The starting design, a 65-residue minibinder, set two helices and their connecting loop against the MIF-like protein mif-2 of oysters (Ostreidae).

Target sequence: MPMVFVYTNLKDEMVAADFEVRTSRCISEVLNKPKEKITILLNTGSRLCRNEDPSPCVLVQIHSIGVFDADRNPGYTGKFLEFFSNTLNIPKSRVSLMYQPIEAFMIGAV

Starting binder sequence: MTIRQHLAVLRMRIRESRRIVRGEPGTPDDPAIRARARRKVRALRRLYREAVAEARRQGVDPRPQ

Computed backbone of the complex, before any changes:
């Protein structure tokens, strides 16, 4: 059950109305997980600043079981940078990804 | 981002949201998402008018190429 938290300083008006659907599709394809088991939280309008620069940026935390390790993660990074950069219309350098491997016992519901 | 680039992004977002409102192929078939898209069209049109006014203050032609 992938859980994805997306934080951006973009105002909500500047983010696609179907952002969560597009993101679920991307996560499903890249991680090979059923999209019906994916949770996306989009948080727009955050007070987010990177490298002392409040320009548009995004922080994405991706939690998932059994897909993250040092060998596989670089392959995901290229695909996710491309997706978030294009979908949010921000430079790839302003996309921050954090992968969090989790175990089934850490999820309180099924 | 220049004002011309900002106008282009706003036009793209308006077009994107209108496609969802109209239920065009490839858009989600979800009434809640369509309702959200309608609200975004209204908000984006307001932002677009403001950006046009700003472009004129800068001496920039706001029309698309």
């Amino acid at each position: 059950m992938p859980m994805v938290f997306v934080y951006t300083n973009l105002k909500d008006e500047m983010v696609a109305a179907d952002f969560e659907v597009r993101t679920s599709r991307c996560i499903s394809e890249v991680l090979n997980k059923p999209k019906e088991k994916i949770t996306i939280l989009l948080n727009t309008g955050s007070r987010l600043c990177r490298n002392e620069d409040p320009s548009p940026c995004v922080l994405v935390q991706i939690h998932s079981i059994g897909v993250f390790d040092a060998d596989r993660n670089p392959g995901y990074t290229g695909k996710f940078l491309e997706f978030f950069s294009n979908t949010l219309n921000i430079p790839k350098s302003r996309v921050s990804l954090m992968y969090q491997p989790i175990e089934a016992f850490m999820i309180g519901a099924v | 981002m220049t004002i011309r680039q900002h106008l282009a992004v706003l036009r793209m977002r308006i077009r994107e949201s209108r496609r969802i409102v109209r239920g065009e192929p490839g858009t989600p078939d979800d009434p809640a998402i369509r309702a959200r898209a309608r609200r975004k069209v209204r908000a984006l049109r307001r932002l677009y008018r403001e950006a046009v006014a700003e472009a004129r203050r800068q001496g920039v032609d706001p029309r698309p190429q």

All structures and binding changes described here were computed predictions, not experimental observations.

The binder's first helix lay against target Met14, Ala16, Asp18 and Arg22 and reached the backbone of target Thr87. Its loop rested on target Asp18 and Val21. Its second helix ran along target Asp12, Glu13 and Ala17, with binder Arg36 forming a salt bridge to target Glu20. Each variant was made from the parent sequence, meaning the best design up to that point.

The first variant was p.Arg13Leu/p.Lys40Arg/p.Leu44Ile. Binder Arg13 had hydrogen-bonded to the backbone of target Met14 and Thr87, and Leu44 had contacted target Glu13. Binder Lys40 had bonded to the backbone of target Asp12 and Val15 and paired with the Asp12 side chain. The predicted strength of binding shrank sharply. No reliable pose emerged, and the loss could not be assigned to any one substitution.

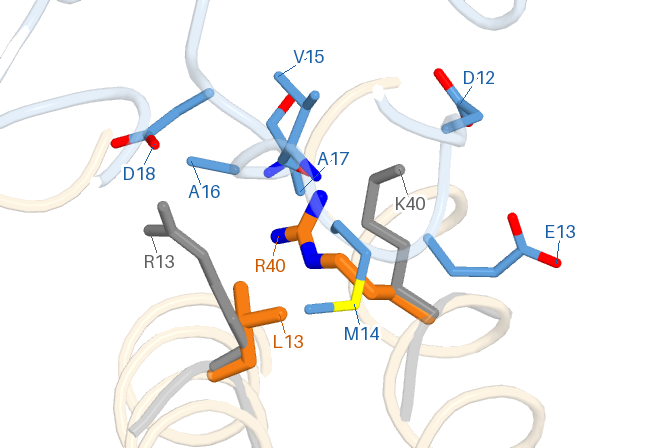
p.Lys40Arg and p.Arg13Leu laid onto the parent's pose near target Asp12 to Asp18, with old side chains gray, new ones orange and target residues blue. Each close-up shows one of several predicted models, with close polar atoms joined by dashes; the text counts only contacts that most of the models share.

In p.His6Tyr/p.Glu16Val, binder His6 had only grazed target Met14, whereas Glu16 had lain against target Ala16 and formed a salt bridge with Arg22. The computed affinity trailed that of the parent sequence by far, and the binder could not be placed with confidence. Valine is uncharged and a poor helix former, which may have mattered, but the tyrosine could also have contributed.

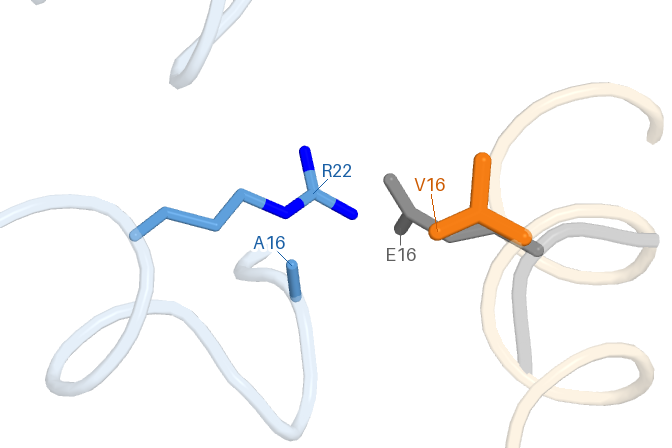
p.Glu16Val laid onto the parent's pose beside target Ala16 and Arg22.

The variant p.Leu10Thr/p.Ala37Phe/p.Ala43Ile replaced binder Leu10, which sat on target Met14, and two alanines that brushed target Ala17 and Glu13, respectively. This binder was predicted to engage the target far less tightly than the parent did. Its pose was uncertain. Reduced hydrophobic cover on target Met14 and crowding by the larger side chains were both plausible causes.

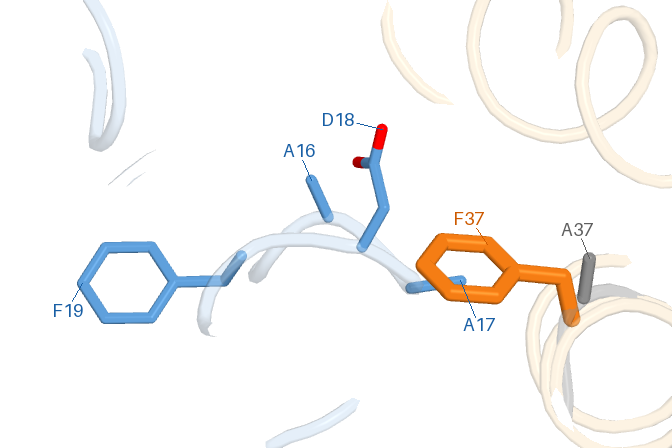
p.Ala37Phe laid onto the parent's pose near target Ala16, Ala17, Asp18 and Phe19.

Next, p.Glu16Gln/p.Pro28Phe/p.Lys40Leu removed the binder's salt bridges to target Arg22 and Asp12, along with the proline resting on target Asp18 and Val21. The combination was predicted to be roughly neutral for binding, and the parent was retained. Binder Gln16 made no lasting contact, Phe28 spread onto target Arg22 and Arg25, and Leu40 leaned on target Glu13 and Ala17. The new packing may have offset the lost charge pairs.

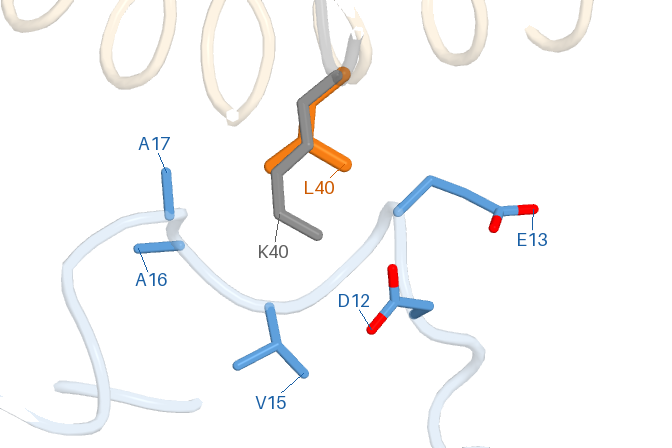
p.Lys40Leu with target Asp12, Glu13, Val15, Ala16 and Ala17.

The single substitution p.Leu44Asp changed a binder leucine that lay against target Glu13. The variant's modelled grip was much looser than before, with no dependable pose. Aspartate probably both gave up the leucine's packing and brought a repelling negative charge close to the target glutamate.

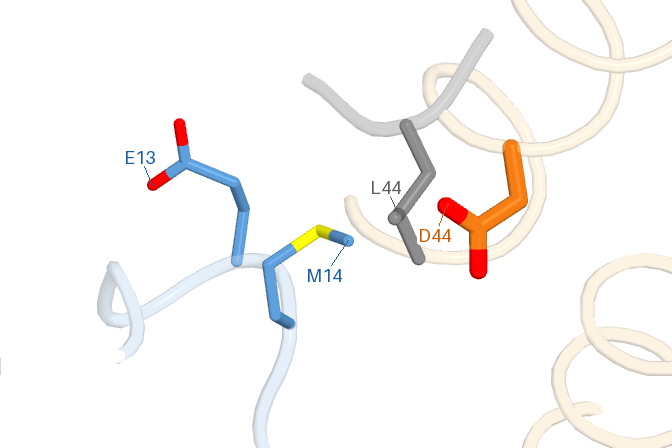
p.Leu44Asp with target Glu13 and Met14.

The variant p.Val9Glu/p.Ile33His/p.Lys40Pro altered binder Val9, which had skimmed target Met14 and Asn89, Ile33, which had contacted target Asp18, and Lys40, the partner of target Asp12. Following these substitutions, the complex was predicted to be far less stable. No trustworthy arrangement was found. Proline lacks the backbone hydrogen that a helix needs and may have distorted the second helix, although its effect was not isolated.

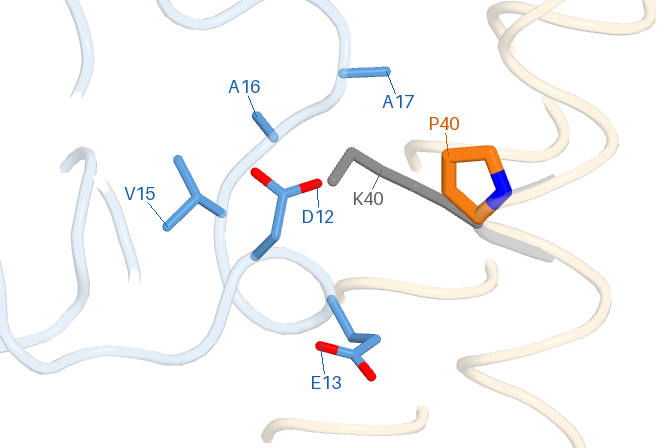
p.Lys40Pro laid onto the parent's pose near target Asp12, Glu13, Val15, Ala16 and Ala17.

With p.Pro28Glu, the binder exchanged the loop proline that touched target Asp18 and Val21. The predicted strength of binding persisted, and the parent stayed in place. The glutamate kept the contact with target Val21, left Asp18 and formed a salt bridge with Arg25. An exposed charge pair must compete with water, so it may have done no more than repay the lost packing.

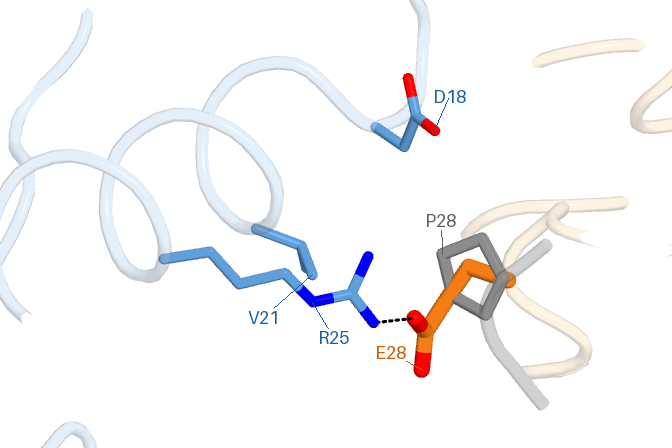
p.Pro28Glu with target Asp18, Val21 and Arg25.

The substitution p.Thr2Ser lay at the binder's amino terminus, where threonine had made no persistent contact with the target. The computed affinity exceeded that of the parent, and this variant became the parent sequence. Serine also stayed clear of the target, so the contacts did not explain the gain.

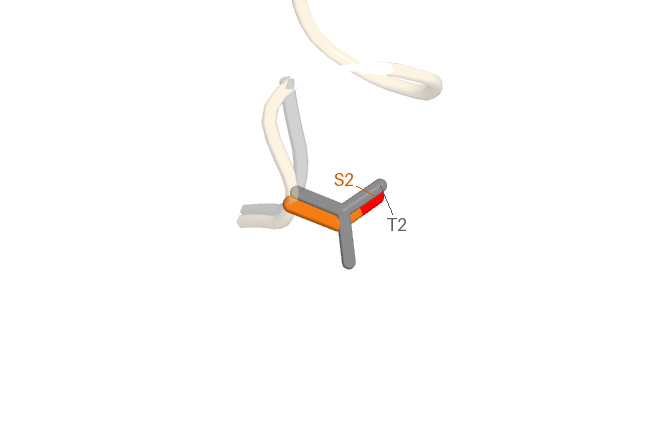
p.Thr2Ser, with no target residue near enough to be drawn.

In p.Val9Ile/p.Lys40Asn/p.Ala43Lys, the replaced binder residues were the lysine bonded to target Asp12 and Val15 and the valine and alanine that lightly touched target Asn89 and Glu13, respectively. This binder was predicted to engage the target about as tightly as the parent, which was kept. Binder Ile9 settled on target Asn89, and Asn40 and Lys43 both met target Glu13. Elsewhere, binder Glu16, Ile20 and Pro28 lost their respective contacts with target Ala16, Asp18 and Val21. Gains and losses appeared to balance.

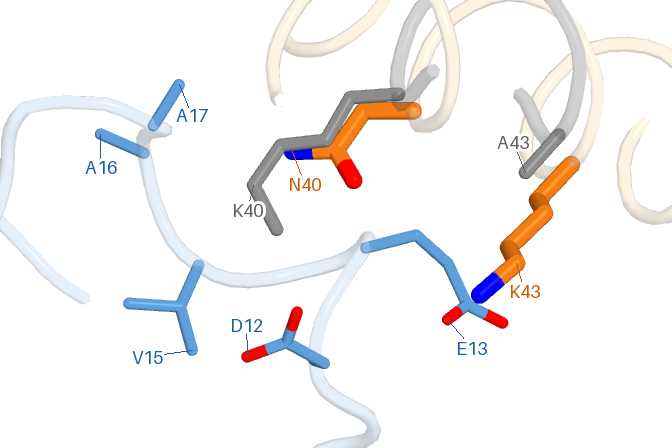
p.Lys40Asn and p.Ala43Lys with target Asp12, Glu13, Val15, Ala16 and Ala17.

The variant p.His6Leu/p.Val9Ile/p.Lys40Asn changed two binder residues at the fringe of target Met14, together with the lysine paired with target Asp12. It was likely neutral for binding, according to the prediction, and was not adopted. Binder Leu6 remained peripheral, Ile9 reached target Asn89, and Asn40 and Ala43 lay against target Glu13. Binder Glu16 left target Ala16, and Arg36 lost its salt bridge to target Glu20. Added packing may again have compensated for lost polar bonds.

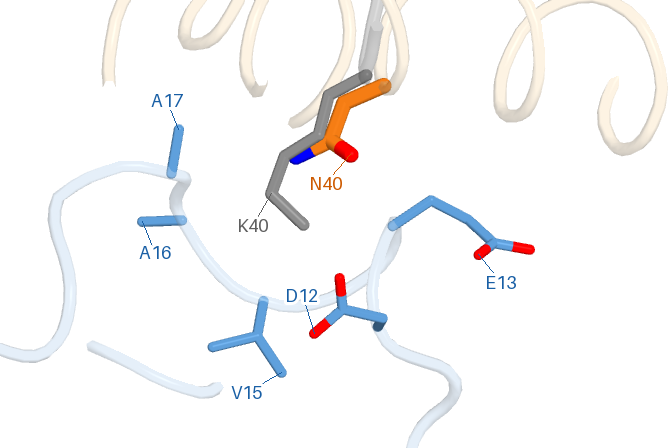
p.Lys40Asn with target Asp12, Glu13, Val15, Ala16 and Ala17.

The substitution p.Glu16Trp replaced the binder glutamate that touched target Ala16 and paired with Arg22. The predicted grip was far looser than before, and no convincing pose remained. Because glutamine had been tolerated here, albeit with other substitutions, loss of charge was probably not the whole cause. The site seemed to suit a slim polar side chain better than a bulky ring.

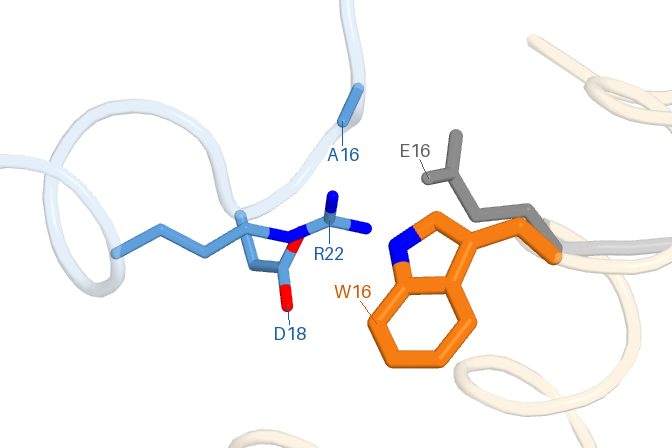
p.Glu16Trp laid onto the parent's pose near target Ala16, Asp18 and Arg22.

In p.Leu44Glu, the binder leucine on target Glu13 was changed again. The modelled complex was less stable following the substitution. Binder Glu44 hardly reached target Glu13, while Arg13 lost its hydrogen bond to target Thr87 and Glu16 moved off target Ala16. Like charges probably repelled each other. The loss was smaller than with aspartate, perhaps because glutamate suits a helix better and can turn its charge away.

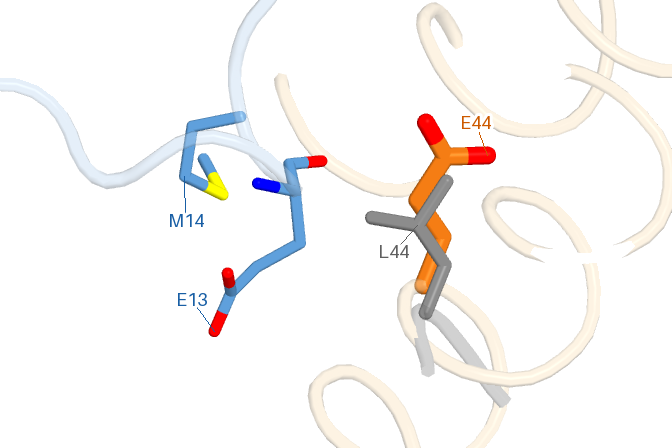
p.Leu44Glu with target Glu13 and Met14.

The pair p.Lys40Asn/p.Ala43Lys removed the binder lysine bonded to target Asp12 and Val15 and lengthened the residue that brushed target Glu13. The computed strength of binding persisted, leaving the parent unchanged. Both new side chains rested on target Glu13, and binder Glu16 lost touch with target Ala16. Moving the positive charge one helical turn along this acidic patch seemed an even exchange.

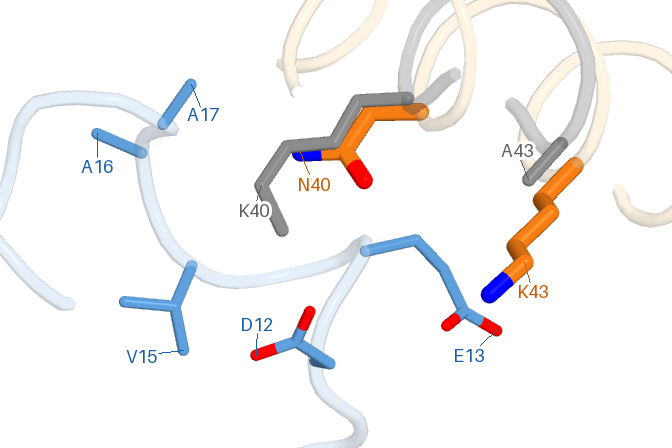
p.Lys40Asn and p.Ala43Lys beside target Asp12, Glu13, Val15, Ala16 and Ala17.

The variant p.His6Val/p.Arg13Leu replaced the binder histidine bordering target Met14 and the arginine that bonded to the target backbone while sitting near the like-charged target Arg22. Its predicted affinity roughly equalled that of the parent, which was retained. Binder Val6 made no regular contact, Leu13 lay on target Met14, and Val9 gained contact with target Asn89. Binder Glu16 and Ile33 drew away from target Ala16 and Ala17, respectively. Hydrophobic contact and relief of repulsion may have made up for the hydrogen bonds, suggesting that leucine here did not by itself explain the first variant's loss.

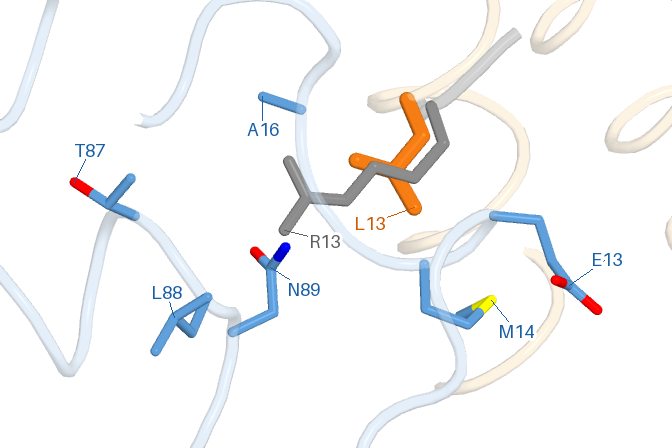
p.Arg13Leu with target Glu13, Met14, Ala16, Thr87, Leu88 and Asn89.

In p.Ser17Ala/p.Lys40His/p.Ala43Lys, binder Ser17 had had no stable target contact, Lys40 had bonded to target Asp12 and Val15, and Ala43 had grazed target Glu13. This binder was predicted to engage the target more tightly, and it became the parent sequence. Binder His40 hydrogen-bonded to target Asp12 and lay against Asp12, Glu13 and Ala17, while Lys43 rested on target Glu13. Binder Ala17 stayed out of the interface but may have steadied its helix. Histidine plausibly combined bonding with packing better than asparagine had, although no substitution was tested alone.

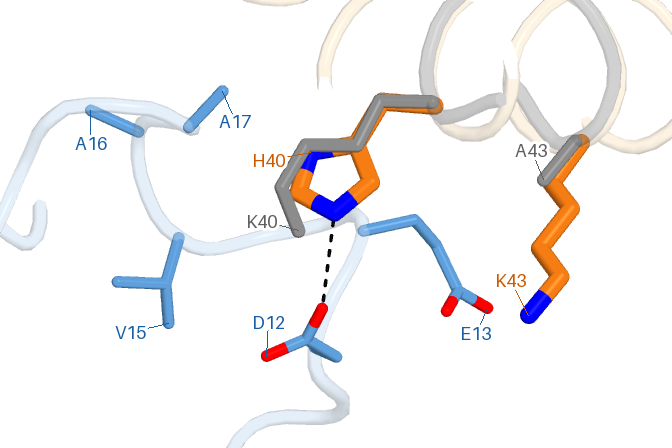
p.Lys40His and p.Ala43Lys with target Asp12, Glu13, Val15, Ala16 and Ala17.

The variant p.Val9Ile/p.Val41Ile enlarged binder Val9, at the edge of target Met14 and Asn89, and Val41, which had no sustained target contact. The pair was predicted to be beneficial for binding and was carried forward. Binder Ile9 fitted against target Asn89, while Ile41 remained away from the target. Since isoleucine at position 9 had also appeared in neutral variants, the gain may have depended on the new background or on Ile41 acting within the binder.

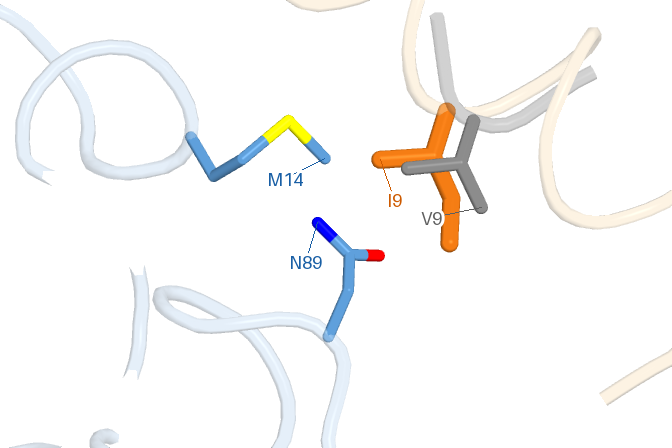
p.Val9Ile with target Met14 and Asn89.

The best design overall carried p.Thr2Ser/p.Val9Ile/p.Ser17Ala/p.Lys40His/p.Val41Ile/p.Ala43Lys. It had a confidently modelled interface and was predicted to bind far better than the starting design.

Final binder sequence: MSIRQHLAILRMRIREARRIVRGEPGTPDDPAIRARARRHIRKLRRLYREAVAEARRQGVDPRPQ

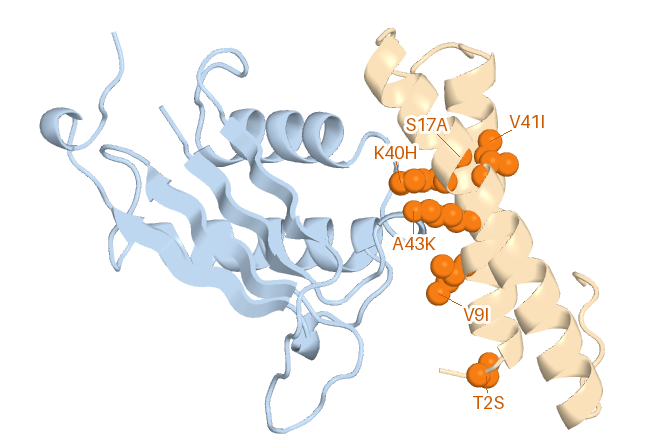
The final complex, with the target pale blue, the binder pale orange and side chains that differ from the start shown as orange spheres.

Overall, the predictions favored neutral or positive side chains facing the target's acidic Asp12 and Glu13: a hydrogen-bonding histidine at binder position 40, lysine at 43, and leucines at 44 and 47. The favored design placed the binder's hydrophobic Leu10 on target Met14 and Ile9 on target Asn89, and it set Ile20, Pro28 and Ile33 around target Asp18. Binder Arg13 and Arg36 bonded to the target backbone, and Glu16 and Arg36 paired with target Arg22 and Glu20, respectively. Positions 13, 28 and 40 accepted quite different side chains in some combinations, and no single salt bridge appeared indispensable. The predictions argued most clearly against an acidic residue at binder position 44 and tryptophan at 16. Valine at 16, proline at 40, and threonine at 10 with added bulk at 37 and 43 were also disfavored, though only in combined variants.